User: The target is a GIY-YIG domain-containing protein from Nitrososphaerota.

Target sequence: MELLDDKMRVWLESAKFVKPNPGVYVLYNRSKHPIYIGETSNLEETFTKYVDTDFEDNECMKKTQYYQRVFEDNPKELQLQLIEQFRNETNELPSCNSEIKVETR

Starting nanobody, numbered sequentially: QVQLVESGGGLVQAGDSLRLACAASGINARYYSMGWFRQAPGKEREYIARIGAFSGDTYYADSVKGRYTISRDNAKNTAYLQMNSLKPEDTANYYCAATFVLKGGDEPEDWKYWGQGTQVTVSS

In silico complex, binder last:
């Protein structure tokens, strides 16, 4: 189940090379199931931190094998809409969003 | 509320060109994949083309490949379908569709929002 109109990217191959643009990203486990919907003002900074710290030792997010991302100047607004649509279609948050508590307004 | 309004349909002769437009309101179209379907009398709704929200990738049904071009202008919140070398069998009601952030697909159930349609009639 892909949540973004982007190609499915392999985390270990390209996460460190993402550009320093604001945007929204989706992390996927080995089965390509979405586990986290995130936003950032700087994709490069956020992804580099995740790579360098192994997701800050977060056991849920460490399951990441694939990702998608899009560039967006208002990433929080897009993230919230995407989370709301995911909840409406599945009646759940992505598993790692549930553990981190992402407000949906 | 989300609204898609098609325009540009009409009566033309075989070999002519038409450009359809789909104006969106109530959404930021840059976050939506846009697609076109058509339905001739007595037939099921047929997939024609789609363009991705962020990728901008375009996809076409085999029946129109090479003759139709889908495009978008996000500043105008509008998608377009350029139709060239029209044939009588292209006669149909043409519908615009939109779905949030996903690529859409070639089935009607892949799309959440629909326009009311614009009629294209191609005479021989």
């Amino acid at each position: 189940m892909e949540l973004l109109d982007d190609k499915m990217r392999v985390w270990l191959e390209s996460a460190k090379f993402v550009k320093p643009n604001p945007g929204v990203y989706v992390l996927y486990n080995r089965s390509k199931h979405p586990i986290y919907i995130g936003e950032t003002s700087n994709l490069e900074e956020t992804f580099t931190k995740y790579v360098d710290t192994d997701f800050e030792d977060n056991e849920c997010m460490k399951k990441t094998q694939y990702y998608q991302r899009v560039f967006e100047d208002n990433p929080k607004e897009l993230q919230l809409q995407l989370i709301e649509q995911f909840r409406n279609e599945t009646n759940e948050l992505p598993s790692c969003n549930s553990e981190i508590k992402v407000e949906t307004r | 509320q989300v609204q898609l309004v098609e325009s540009g349909g009409g009566l033309v002769q075989a070999g002519d060109s038409l450009r359809l437009a789909c104006a969106a309101s109530g959404i930021n179209a840059r976050y939506y994949s846009m697609g076109w379907f058509r339905q001739a009398p007595g037939k099921e709704r047929e997939y024609i083309a789609r363009i991705g929200a962020f990728s901008g990738d375009t996809y076409y049904a085999d029946s129109v490949k090479g003759r139709y071009t889908i495009s978008r202008d996000n500043a105008k919140n509008t998608a377009y379908l350029q139709m060239n070398s029209l044939k009588p069998e292209d006669t149909a009601n043409y519908y615009c569709a939109a779905t949030f952030v996903l690529k859409g697909g070639d089935e009607p159930e892949d799309w959440k929002y629909w326009g009311q349609g614009t009629q294209v009639t191609v005479s021989s």

Advisor: Every structure and outcome here is predicted, and none rests on measurement.

User: I only have budget for mutations that improve binding. Does R30E qualify? The binder's Arg30, in CDR1, forms a salt bridge with target Glu72.

Advisor: It doesn't; predicted binding goes down. No reliable pose emerges, probably because two negative charges now face each other.

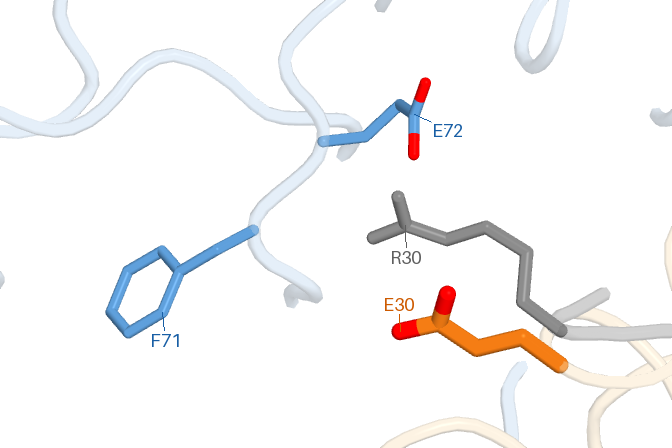
R30E overlaid on the parent's pose near Phe71 and Glu72, with the old side chain gray, the new one orange and target residues blue. In every panel, a dashed line is a polar contact in that particular model; the text follows the consensus of the predictions, so the two can differ.

User: In CDR3, Val101 makes a backbone-to-backbone hydrogen bond with target Asp5. Is V101L better, worse or the same as the parent?

Advisor: Worse, as predicted, with an uncertain pose. Leucine's extra reach may disturb the backbone pairing.

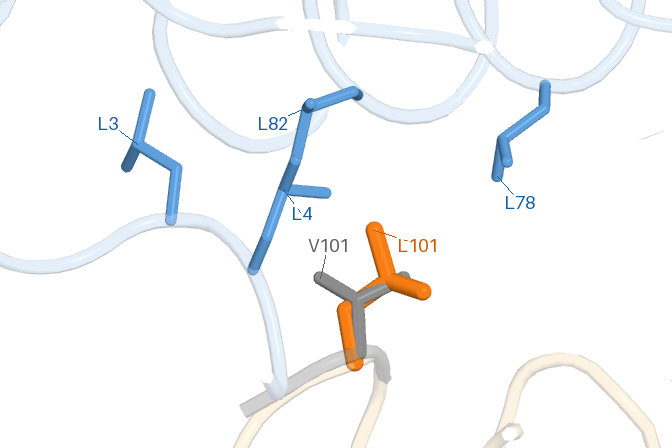
V101L near target Leu3, Leu4, Leu78 and Leu82.

User: Ala53, in CDR2, also hydrogen-bonds to target Asp5 through its backbone. With A53W, is binding tightened or loosened?

Advisor: Loosened, by the look of the prediction. The binder's placement becomes doubtful, perhaps because tryptophan is too bulky here.

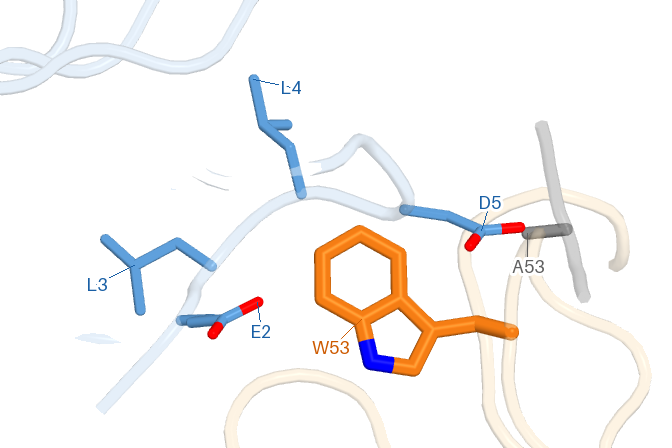
A53W near target Glu2, Leu3, Leu4 and Asp5.

User: Next door, Phe54 rests against target Val70 and Leu78. Does F54W earn a place in my budget?

Advisor: It doesn't; predicted binding drops, without a dependable pose. The larger ring may not fit this hydrophobic patch.

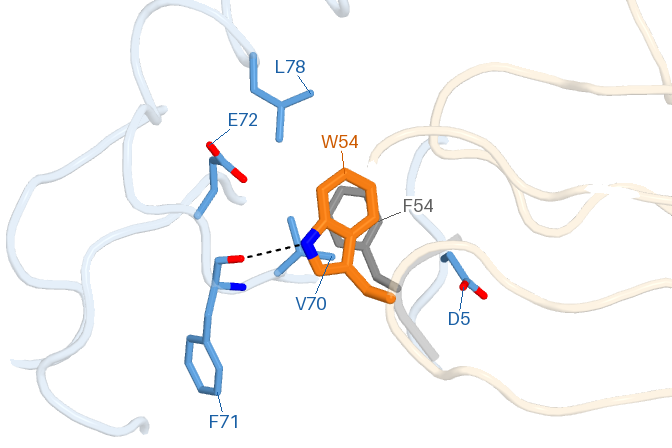
F54W near target Val70, Phe71 and Leu78.

User: At that same contact, is F54L better, worse or the same?

Advisor: Worse in the prediction, and again the pose is unsettled. Leucine is hydrophobic too, so phenylalanine's flat shape probably matters.

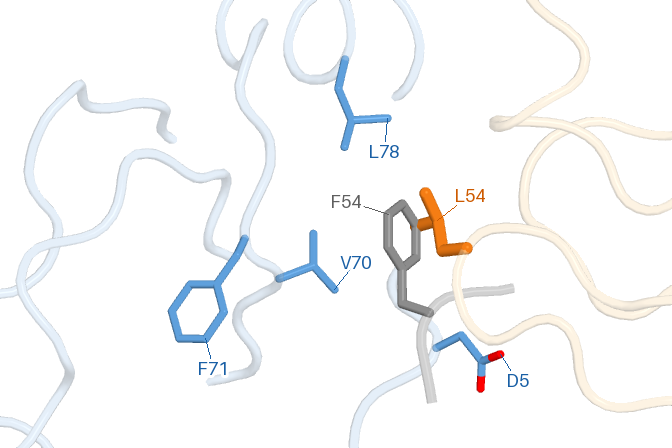
F54L near target Val70, Phe71 and Leu78.

User: And does replacing that ring through F54S tighten or loosen binding?

Advisor: It is predicted to loosen it, leaving no convincing arrangement. Small, polar serine would cover little of the patch.

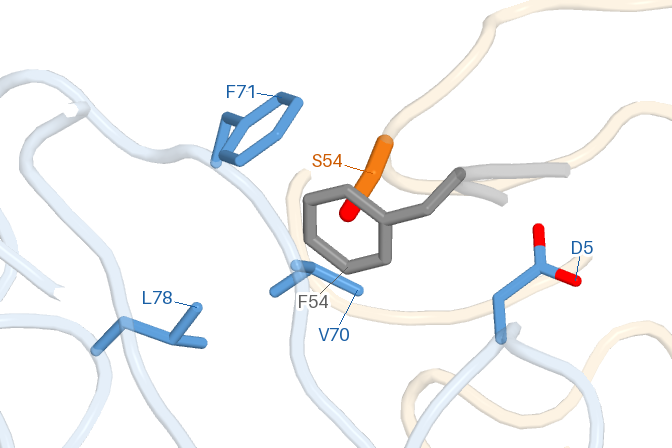
F54S near target Val70, Phe71 and Leu78.

User: Glu107, in CDR3, has no steady contact with the target. Does E107K qualify for my budget?

Advisor: It qualifies; predicted binding goes up, and this candidate becomes the parent. Lysine makes no lasting contact either, so contacts don't explain the gain. Reversing the charge might ease long-range repulsion from the acidic target surface.

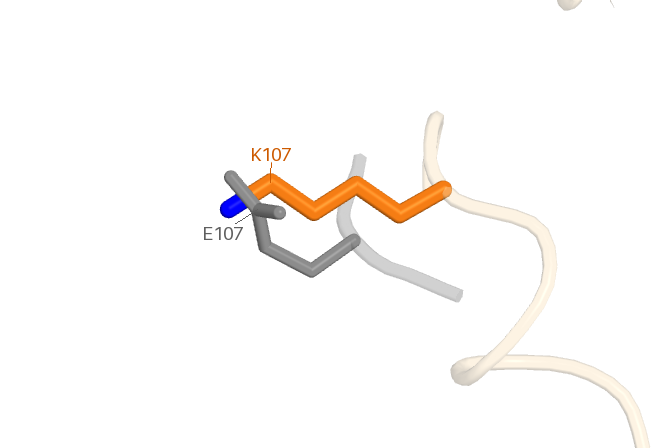
E107K, with no target residue close enough to draw.

User: Tyr31, in CDR1, lies against target Glu72 and Leu78 and hydrogen-bonds to Glu72. Is Y31R better, worse or the same as the new parent?

Advisor: Predicted to be worse. Arginine forms salt bridges with target Glu72 and Glu77, touches Leu78 and hydrogen-bonds to Gln81, so the contacts don't account for the decline. Exposed charge pairs may not repay the loss of a rigid ring.

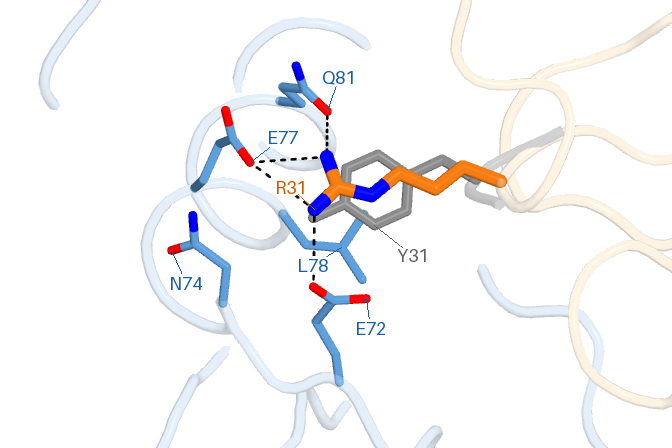
Y31R near target Glu72, Glu77, Leu78 and Gln81.

User: Back at Arg30, the partner of target Glu72, does R30Y tighten or loosen binding?

Advisor: It loosens it greatly in the prediction, and the pose is unreliable. Like glutamate, tyrosine lacks the positive charge this spot seems to need.

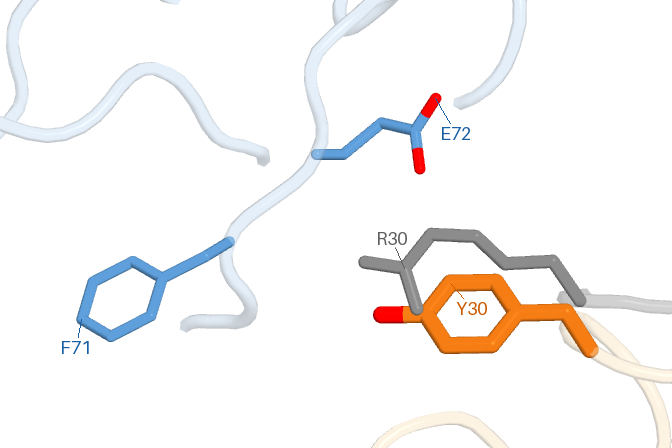
R30Y near target Phe71 and Glu72.

User: Ser55, in CDR2, hydrogen-bonds to target Asp5 through both backbone and side chain. Is S55Y worth my budget?

Advisor: It isn't; predicted binding falls sharply, with no trustworthy pose. Tyrosine's hydroxyl probably sits too far out to replace serine's.

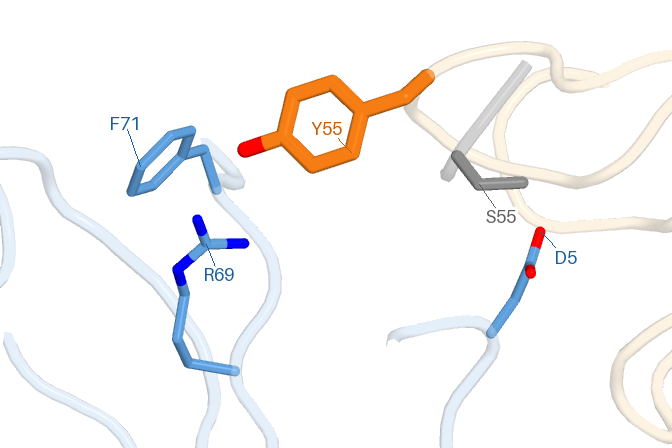
S55Y overlaid on the parent's pose near target Asp5, Arg69 and Phe71.

User: With histidine facing target Asp5 instead, is S55H better, worse or the same?

Advisor: Much worse, as modelled, and the pose remains in doubt. Histidine can donate a hydrogen bond, but its ring likely spoils the close geometry.

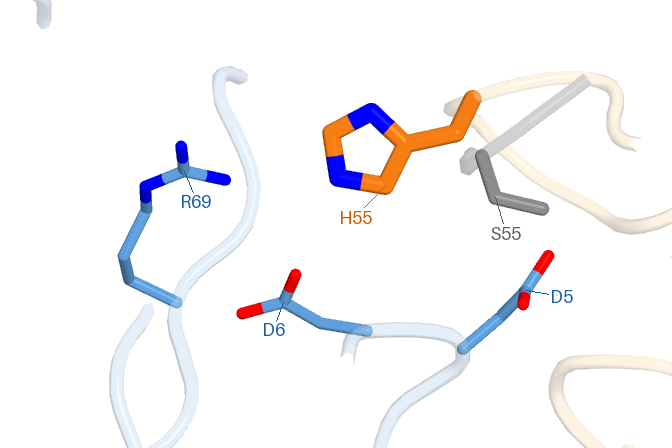
S55H overlaid on the parent's pose near target Asp5, Asp6 and Arg69.

User: Phe100, in CDR3, sits against Leu78, Gln81, Leu82 and Gln85 on a target helix. Does F100G tighten or loosen binding?

Advisor: It loosens it considerably, by the prediction, and no clear pose survives. Glycine removes the broad packing surface and may make the loop floppier.

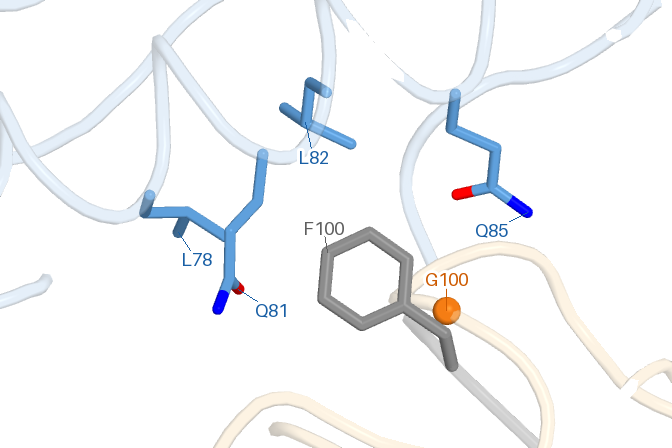
F100G near target Leu78, Gln81, Leu82 and Gln85.

User: Leu102, also in CDR3, packs against target Leu3. Does L102R qualify?

Advisor: It qualifies; predicted binding rises substantially, making this candidate the parent. Arginine keeps the Leu3 contact and adds a salt bridge with target Glu89. The binder's Lys103 gains a salt bridge with target Glu2 and a hydrogen bond to the Asp6 backbone, though Phe100 loses touch with Leu82. Arginine likely suits this spot because its stem packs while its tip reaches an acid.

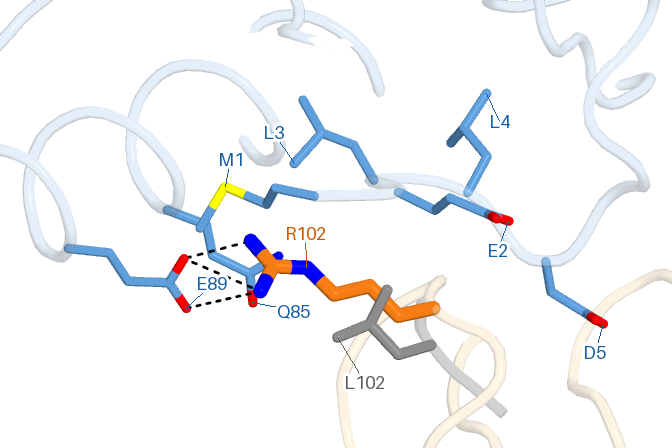
L102R near target Glu2, Leu3 and Glu89.

User: With Arg102 now engaging target Leu3 and Glu89, is R102G better, worse or the same?

Advisor: Far worse, in the prediction. Glycine only grazes target Leu3, Leu4 and Asp5, and losing both packing and charge is the likely cause.

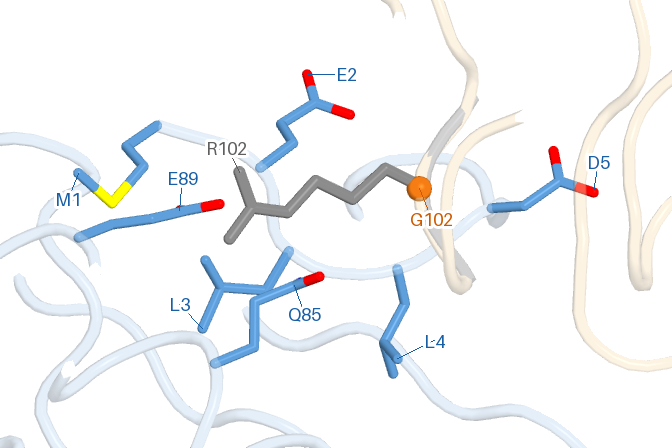
R102G near target Leu3, Leu4, Asp5 and Glu89.

User: In this parent, Val101 touches target Leu4 as well as pairing with the Asp5 backbone. Does V101D tighten or loosen binding?

Advisor: It is expected to loosen it severely, with no credible pose. A negative charge probably sits badly among the target's leucines and nearby acids.

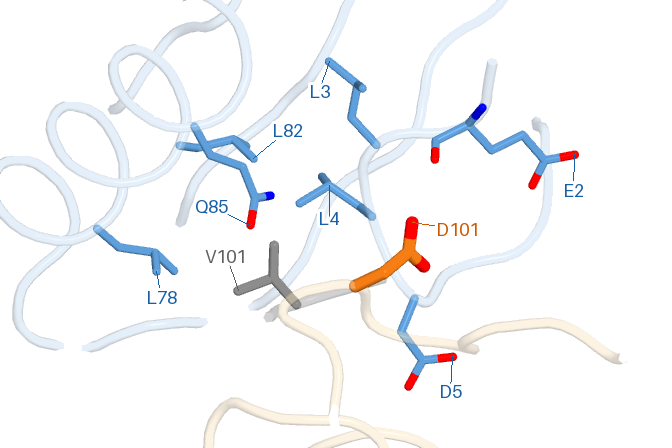
V101D overlaid on the parent's pose near target Leu4, Asp5, Leu78 and Leu82.

User: Returning to Arg102, between target Leu3 and Glu89, does R102M make my budget?

Advisor: It doesn't; predicted binding drops steeply. Methionine merely brushes target Glu2, Leu3, Asp5 and Gln85, and the binder's Lys103 loses its bridge to Glu2. Length without charge appears insufficient.

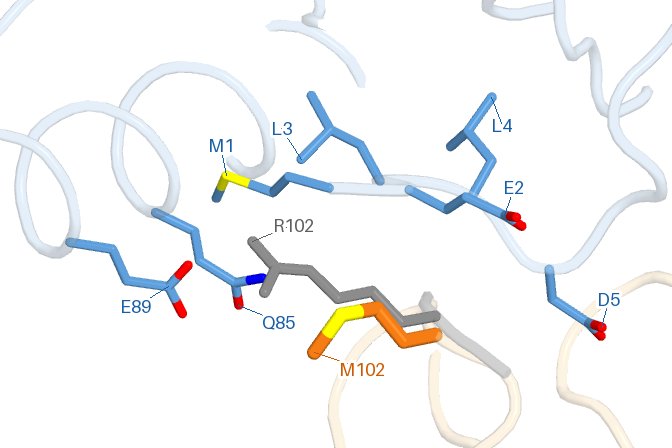
R102M near target Glu2, Leu3, Gln85 and Glu89.

User: At Ser55, which holds target Asp5, is S55Q better, worse or the same?

Advisor: Predicted to be much worse. Glutamine gives up the Asp5 bonds and just skims target Arg69 and Phe71, while the binder's Phe54 loses its own backbone bond to Asp5. New hydrogen bonds from binder Arg30 to the Phe71 backbone and binder Ser33 to Asp5 apparently cannot compensate. All three replacements may simply be too big.

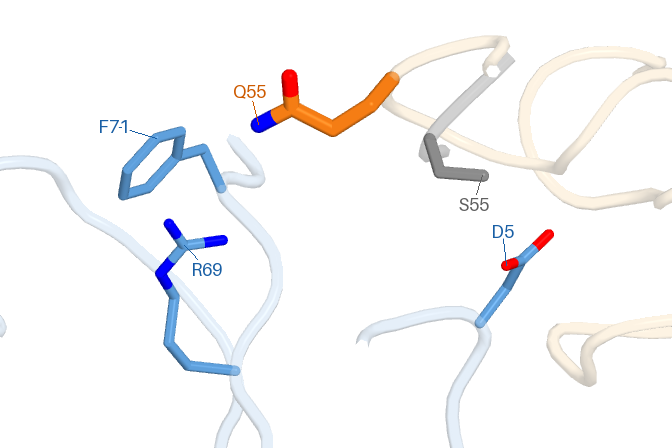
S55Q near target Asp5, Arg69 and Phe71.

User: Does R102V, at the contact with target Leu3 and Glu89, tighten or loosen binding?

Advisor: It loosens it a great deal, as computed. Valine still packs against Leu3 but cannot pair with Glu89, and the binder's Lys103 switches its salt bridge from target Glu2 to Asp5. Again the missing charge seems decisive.

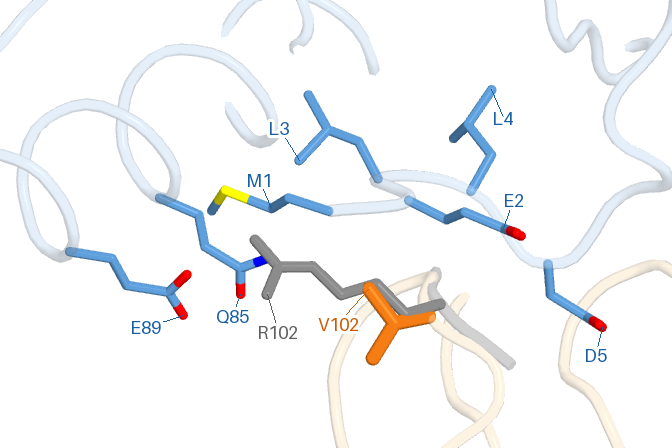
R102V near target Glu2, Leu3, Asp5 and Glu89.

User: Phe54 now contacts target Val70 and bonds to Asp5 through its backbone. Does F54G qualify?

Advisor: It doesn't; predicted binding falls heavily and the pose is unresolved. Glycine could still make the backbone bond, which suggests the ring helps hold the loop in place.

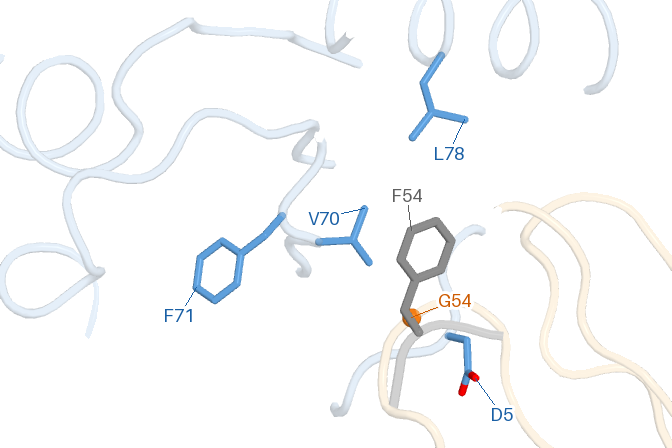
F54G near target Asp5, Val70, Phe71 and Leu78.

User: Which design comes out best overall?

Advisor: The one carrying L102R+E107K, with a confidently modelled interface and far better predicted binding than the start.

Its sequence: QVQLVESGGGLVQAGDSLRLACAASGINARYYSMGWFRQAPGKEREYIARIGAFSGDTYYADSVKGRYTISRDNAKNTAYLQMNSLKPEDTANYYCAATFVRKGGDKPEDWKYWGQGTQVTVSS

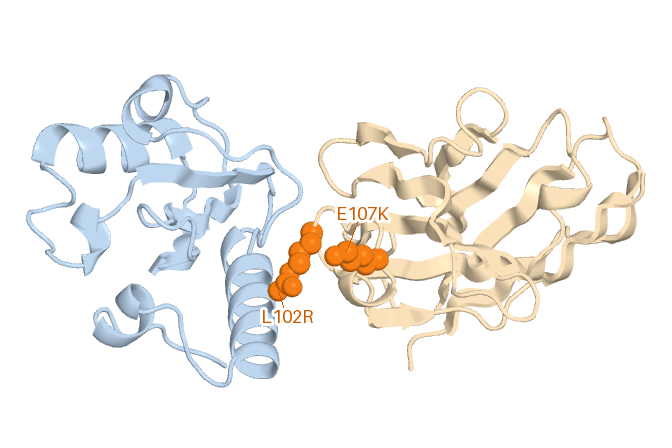
The final complex, target pale blue and binder pale orange, with the mutated side chains as orange spheres.

User: What does this target want from a binder?

Advisor: The predictions favor positive charge facing its acids: binder Arg30 at Glu72, Arg102 at Glu89 and Lys103 at Glu2. Lysine is also preferred over glutamate at 107, without direct contact. Target Asp5 is the hydrogen-bonding hub, held by Ser55 and the backbones of binder residues 53, 54 and 101, and compact Ala53, Ser55 and Val101 suit it. Aromatic rings supply packing, with Phe54 on target Val70, Phe100 on the helix around Leu78, and Tyr31 on Glu72.

The predictions argue against acids at binder positions 30 and 101, uncharged residues at 30 and 102, extra bulk around target Asp5, and replacing those rings, even when, as with Y31R, the swap offers new salt bridges.